Tuning a nanobody against a winged helix two-component transcriptional regulator

The surface this nanobody covers is mostly helical, with adjoining loops, and it mixes exposed hydrophobic side chains with glutamines and a few basic residues. It belongs to a bacterial two-component transcriptional regulator of the winged helix family. All structures and binding effects here are computed predictions, not measurements.

Target sequence: MVDAGDLVIDLGAATVTRAGERVHLTPREWGVLQMLVAHRGRLVTQRQLLQTVWGPAYTEETQYLRVYMGQLRRKLETDPAHPRHLITEAGRGYRFEVPAAGERPSEDR

Starting nanobody: QVQLVETGGGLVQAGGSLRLSCAASGNLSNIIRMGWFRQAPGKQRELVAAIWTSGVTDYADSVKGRFTISRDNTKGSVYLQMNSLKPEDTAVYYCAAVVISSSGDVTWYWGRGTQVTVSS

Predicted complex (target, then binder):
């Protein structure tokens, strides 16, 4: 169970709620999200995501990841254009962040 | 640390059915996903079906509606029911398991594969 304020992710139950409402994820969206949440705070490379969710033959299809990350952000982020949880590491991969409860992103120094 | 053994492959006529079984042994506690991949001669290994420990399933478009993946939670066994088989399904089928360590490392384990041959 990962509690990020309005976003609650239960890896064991394969459920995601946002502001108390169940969010529907496709199997591939779930696969990508689960990988990032399981490694929260750490980089998950494009290759790791492709190989784990699609299979070992998928090493260069980074456009799939970009599409799925956009879909996840639209479903899970308060502002998809300025994500707080689903962070891009340019040219490398993605990371899931859990900010401290009640903390505003720009004020934490 | 995970060993996978596939059974159930063989020769079958088009339109027929087969059931593949995969027995897992070793340290099963960190498996997050199991599934079936296949590789036909001259082609890359491709995902057929997968099941997450939560029960969420995923299928390749080419097998949707014909194949069903299932899992025995108590034994760590995974099954692939293959119905309405076509010659295009001919391949070596591999069981796979994905393990995430407490440090977050992802490791793939593979069985040796079982041949499925569908004659027209």
């Amino acid at each position: 169970m990962v509690d990020a304020g309005d976003l609650v992710i239960d890896l064991g139950a394969a459920t995601v709620t946002r502001a108390g409402e169940r969010v529907h994820l496709t199997p591939r969206e779930w696969g990508v999200l689960q990988m990032l949440v399981a490694h929260r705070g750490r980089l998950v490379t494009q290759r790791q995501l492709l190989q784990t969710v699609w299979g070992p033959a998928y090493t260069e299809e980074t456009q799939y990841l970009r599409v799925y990350m956009g879909q996840l952000r639209r479903k899970l982020e308060t502002d998809p254009a300025h994500p707080r949880h689903l962070i891009t590491e340019a040219g490398r991969g993605y990371r899931f962040e859990v900010p401290a409860a009640g903390e505003r992103p720009s004020e934490d120094r | 640390q995970v060993q996978l053994v596939e059974t159930g492959g063989g020769l079958v006529q088009a339109g027929g059915s087969l059931r593949l079984s995969c027995a897992a042994s070793g340290n099963l506690s960190n498996i997050i996903r199991m599934g079936w991949f296949r590789q036909a001669p001259g082609k890359q290994r491709e995902l057929v079906a997968a099941i997450w420990t939560s029960g969420v399933t995923d299928y390749a478009d080419s097998v949707k509606g014909r194949f069903t993946i299932s899992r025995d939670n108590t034994k760590g066994s995974v099954y692939l029911q293959m119905n309405s088989l076509k010659p295009e399904d001919t391949a070596v089928y591999y069981c796979a398991a994905v393990v995430i360590s407490s440090s977050g490392d992802v490791t793939w384990y593979w069985g040796r594969g079982t041949q499925v041959t569908v004659s027209s």

Each mutant is built on and compared with the parent, meaning the best design so far. Replacements are always in the nanobody.

1. S103Q, in CDR3, is predicted to be harmless. Serine only grazes target R42, and the longer glutamine brushes target Q48 as well without forming a firm contact. The parent stays.

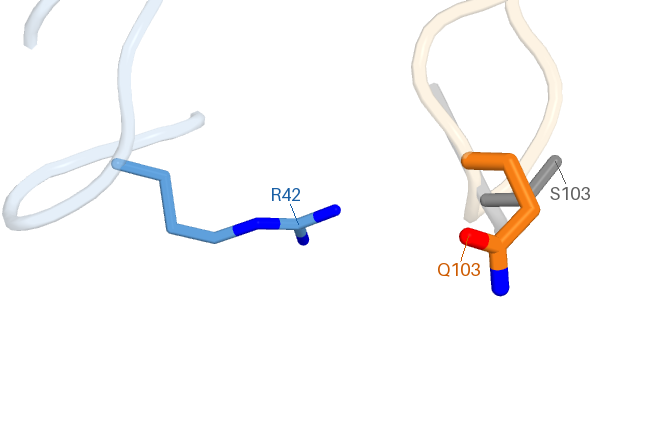
S103Q near target R42, with the old binder laid onto the new pose (old side chain gray, new one orange, target residues blue). Only one of the repeated predictions is pictured each time, with dashes for its possible hydrogen bonds; the text goes by what most predictions agree on, which may be fewer bonds.

2. I32Y, in CDR1, is also predicted to be harmless. A faint touch on target Q34 gives way to packing on M35, but binder W52 stops packing on Q34. The gain and loss may cancel, and the replacement is not kept.

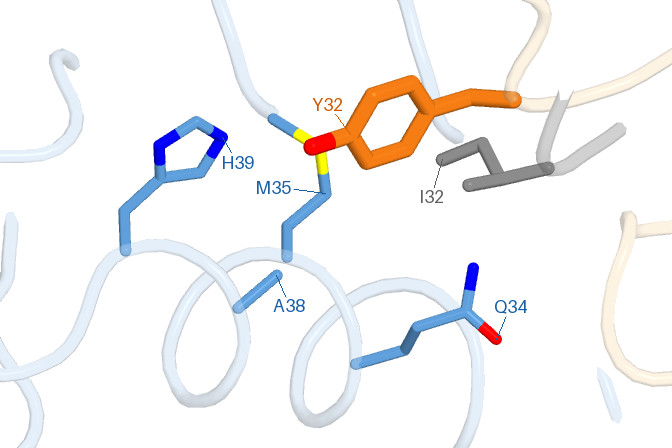
I32Y beside target Q34, M35, A38 and H39.

3. G104E is predicted to be harmful. This CDR3 glycine has no steady target contact, and the mutant cannot be placed reliably, so contacts do not explain the result. Glycine may allow a loop shape that other residues resist.

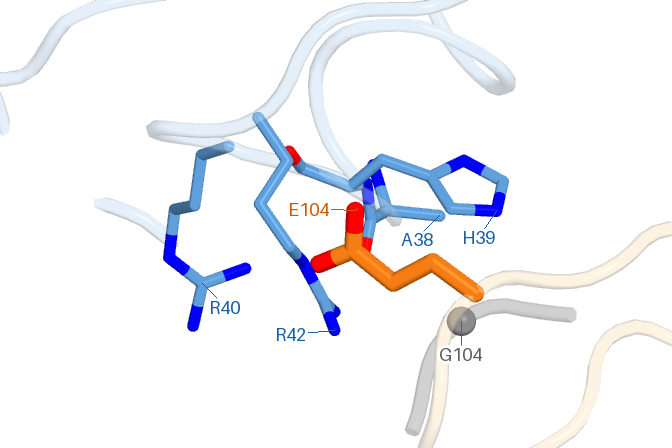
G104E laid onto the earlier pose, near target A38, H39, R40 and R42.

4. For S103G, the prediction is harmless. Serine's light touch on target R42 seems dispensable, although the mutant's pose is uncertain. Serine stays.

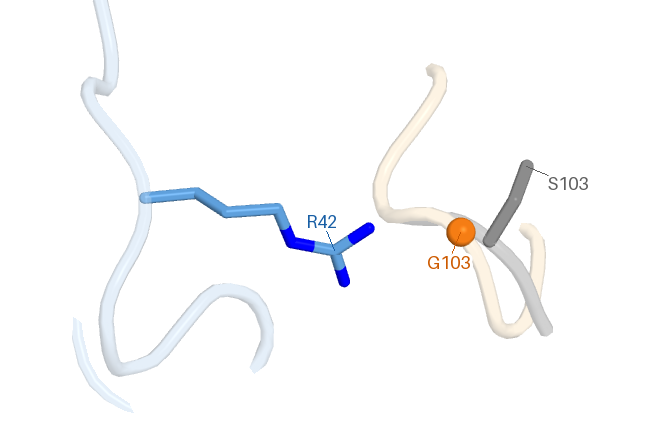
S103G laid onto the earlier pose, with target R42.

5. S54M and D58N together, both in CDR2, are predicted to be harmful. In the parent, S54 skims target L11, G12, A14 and W30, while D58 rests on target P27 and forms a salt bridge with R28. The mutant has no dependable pose. Lost charge, added bulk or both could be responsible.

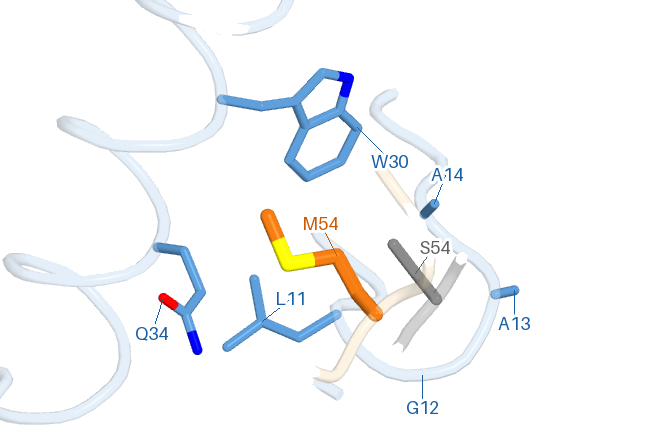
S54M among target L11, G12, A13, A14, W30 and Q34.

6. Pairing R33T with S54V is predicted to be harmful. R33, in CDR1, hydrogen bonds to the backbone of target T52 and V53 and lies against V53. Threonine is probably too short to do the same, but the new pose is unresolved and the valine may share the blame.

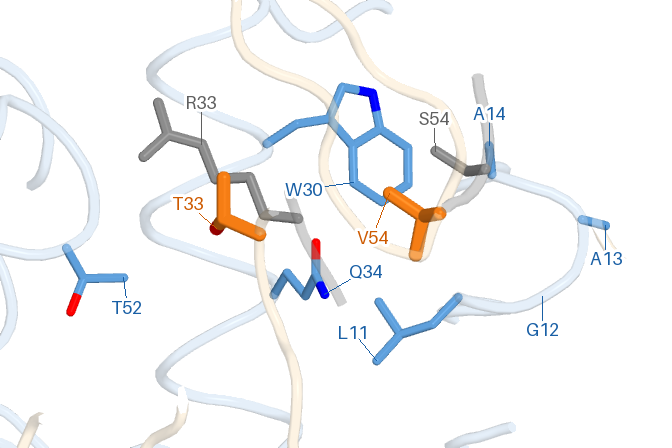
S54V and R33T, with target residues including W30, Q34 and T52.

7. D105S is predicted to be harmless. This CDR3 aspartate has no consistent partner in the parent, so there may be little to lose. The mutant's placement is uncertain, and aspartate is retained.

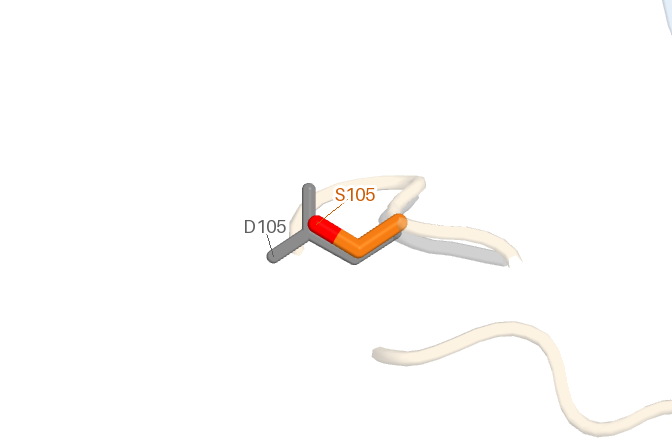
D105S laid onto the earlier pose, with no target residue close enough to draw.

8. V98I comes out as harmful in the prediction. Valine, at the base of CDR3, just reaches target T52. An extra carbon might crowd the loop, but there is no trustworthy pose to confirm that.

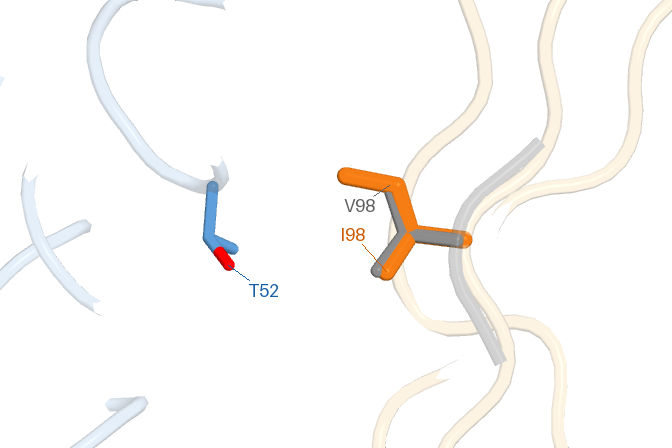
V98I next to target T52.

9. W108Y, in CDR3, is predicted to be very helpful. Tryptophan simply leans on target Q51, whereas tyrosine hydrogen bonds to the Q51 backbone and packs against G55 and P56. A smaller ring tipped with a hydroxyl appears to suit this spot, where helix gives way to loop. This mutant becomes the parent.

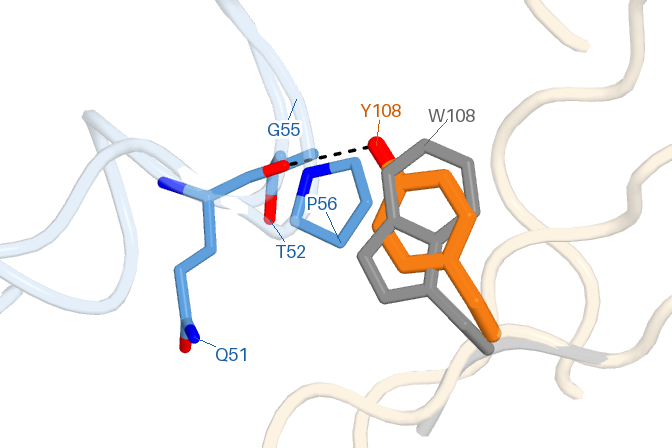
W108Y with target Q51, T52, G55 and P56, the old binder laid onto the new pose.

10. T53D, in CDR2, is predicted to be harmless. Threonine has no stable contact, and aspartate adds a hydrogen bond to target Q34. The cost of stripping water from a carboxylate may offset that bond. The parent is unchanged.

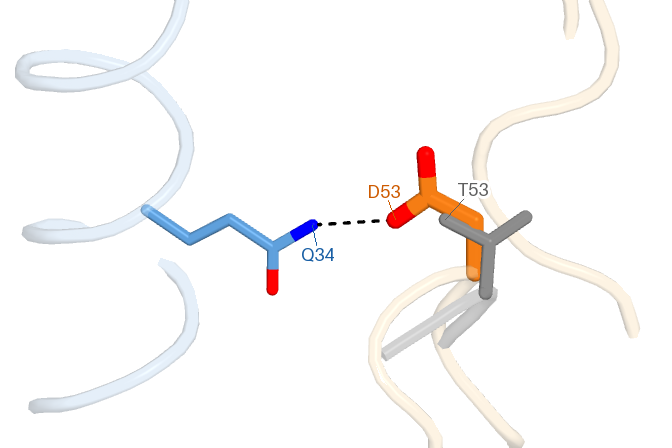
T53D beside target Q34.

11. D58E is predicted to be very harmful. Aspartate contacts target P27 and pairs with R28, while the glutamate mutant has no reliable pose. Since the charge is the same, side-chain length probably matters here.

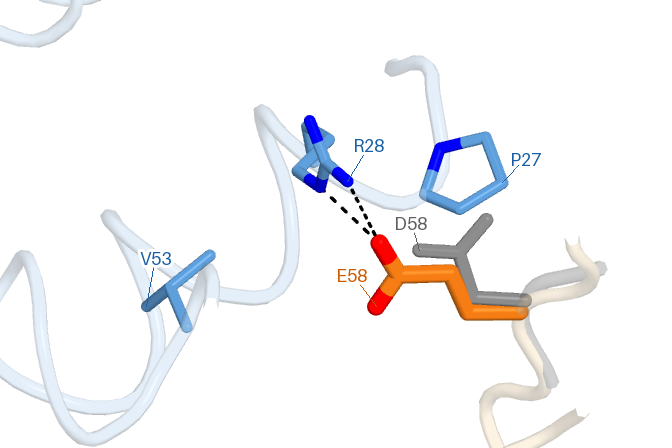
D58E with target P27, R28 and V53.

12. With D58P, the prediction is again very harmful, and the binding pose is unclear. Proline cannot form the salt bridge to target R28, and it may also distort the nanobody's strand.

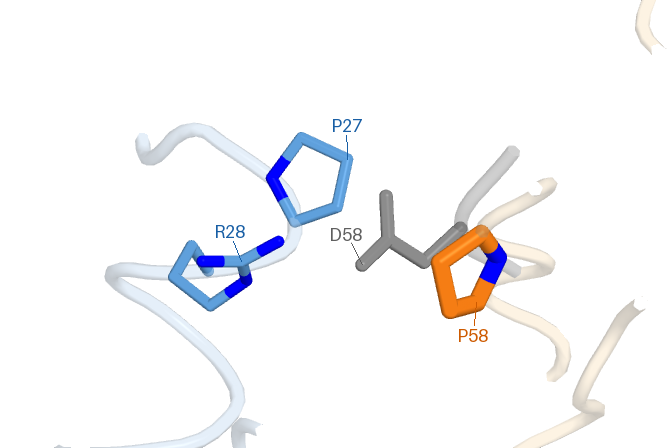
D58P with target P27 and R28.

13. V106P, in CDR3, is predicted to be very helpful. Valine packs against target Q48, and proline extends that contact to Q51 and T52. Its neighbours rearrange too: binder D105 and the S103 backbone gain hydrogen bonds to target Q48, while the G104 backbone loses its own. Proline plausibly holds the loop in a shape that fits the helix. This is the new parent, with Y108 retained.

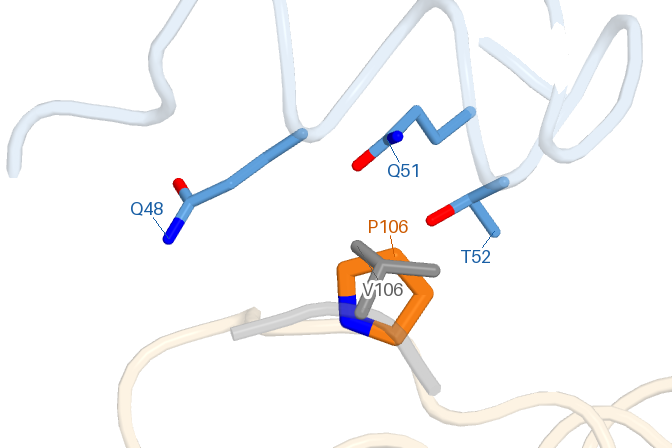
V106P against target Q48, Q51 and T52.

14. The combination of I32V and G104A is predicted to be harmful. Position 32 loses faint contacts with target Q34 and M35, keeping only T52. Position 104 trades light touches on target M35, H39 and Q48 for a backbone hydrogen bond to Q48. Binder S102 also bonds to Q48 and binder W52 gains target M35, but binder D105 gives up its Q48 bond and settles against target R47. Neither replacement is isolated here.

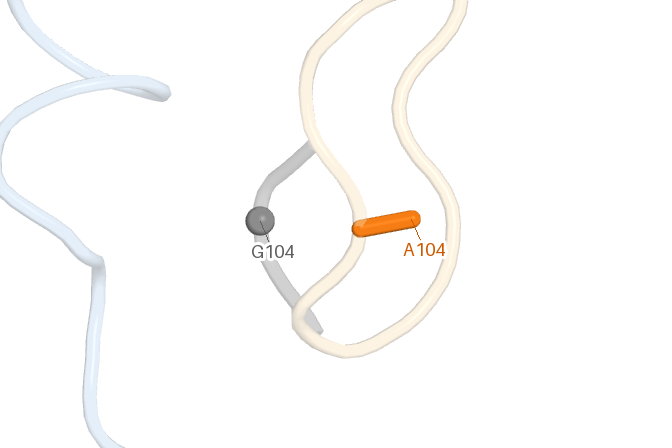
G104A, with the old binder laid onto the new pose and no target residue close enough to draw.

15. R33K with T53D is predicted to be helpful. Lysine keeps arginine's hydrogen bonds to the backbone of target T52 and V53, though not its packing on V53, and aspartate again bonds to target Q34. T53D alone was neutral in an earlier parent and R33K is untested alone, so the credit goes to the pair. Both are carried forward.

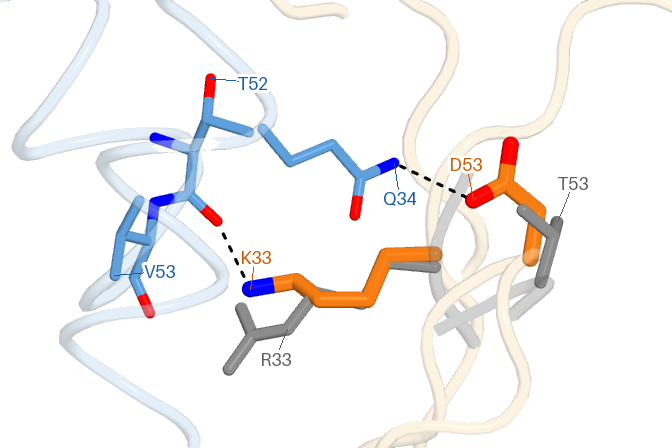
R33K and T53D with target Q34, T52 and V53.

16. I100V, in CDR3, is harmless by prediction. Isoleucine sits against target M35 and T52, and valine keeps only M35, which may be the more important contact. The parent keeps isoleucine.

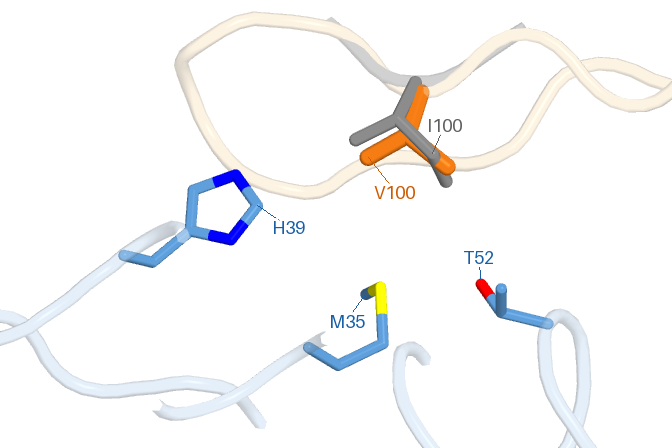
I100V near target M35, H39 and T52.

17. I100V plus G104A is predicted to be harmful. Valine again keeps only target M35, and a backbone bond from A104 to target Q48 replaces glycine's light contacts. Binder S103 and D105 both lose their bonds to Q48, with D105 forming a salt bridge to target R47 instead. Because I100V alone is neutral in this parent, alanine is the likely cause, perhaps by reshaping the loop.

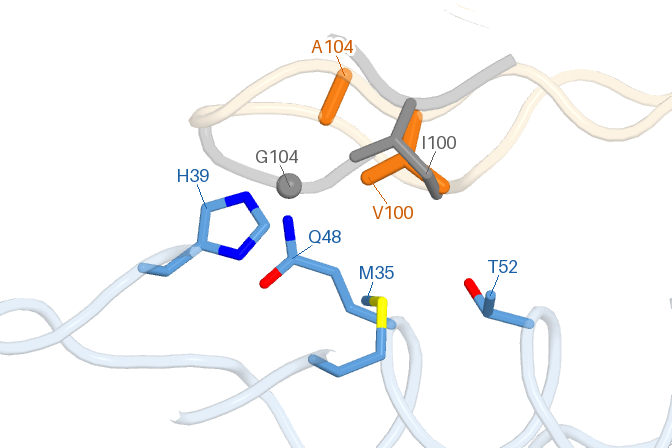
I100V and G104A with target M35, H39, Q48 and T52.

18. S103F is predicted to be very harmful. Phenylalanine lies against target R42, but serine's backbone bond to target Q48 disappears. Binder D105 also loses its Q48 bond, and binder I100 comes off target T52. Glutamine and glycine were tolerated here before those contacts formed, so the ring's bulk, a more demanding loop shape or both may explain the loss.

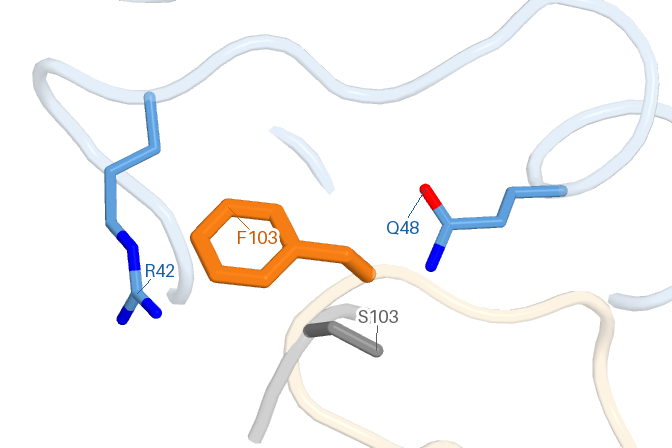
S103F with target R42 and Q48.

The best design overall is mutant 15, which carries R33K, T53D, V106P and W108Y. It has a confidently modelled interface and is predicted to bind far better than the starting nanobody.

Final sequence: QVQLVETGGGLVQAGGSLRLSCAASGNLSNIIKMGWFRQAPGKQRELVAAIWDSGVTDYADSVKGRFTISRDNTKGSVYLQMNSLKPEDTAVYYCAAVVISSSGDPTYYWGRGTQVTVSS

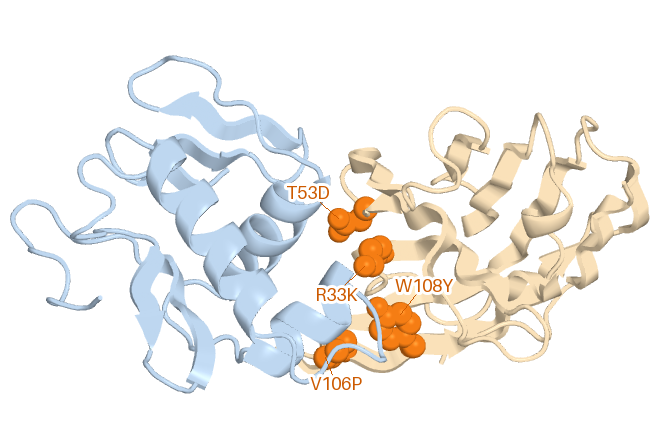
The whole final complex, with the target pale blue, the binder pale orange and the side chains that differ from the start as orange spheres.

So what does this target want? The predictions most clearly favor a CDR3 fitted to the target stretch from Q48 to P56. That means proline at 106 against the helix, and tyrosine at 108 to bond with the Q51 backbone and cover G55 and P56. Binder D105 and the S103 backbone hold target Q48, an aliphatic side chain at 100 covers target M35, and the framework aromatics F37 and W110 meet target P56.

Elsewhere, the predictions favor aspartate at 58 opposite target R28, and a long basic side chain at 33 reaching the backbone of target T52 and V53, best as lysine paired with aspartate at binder position 53. Binder W52 and V56 supply hydrophobic packing along the helix from target P27 to Q34, while the small S54 hydrogen bonds to target W30.

The changes to avoid are replacing D58, even with glutamate, adding a side chain at G104, putting a bulky ring at 103 and enlarging V98. A new contact is not automatically a predicted gain, especially when it comes at the expense of the existing hydrogen bonds to target Q48.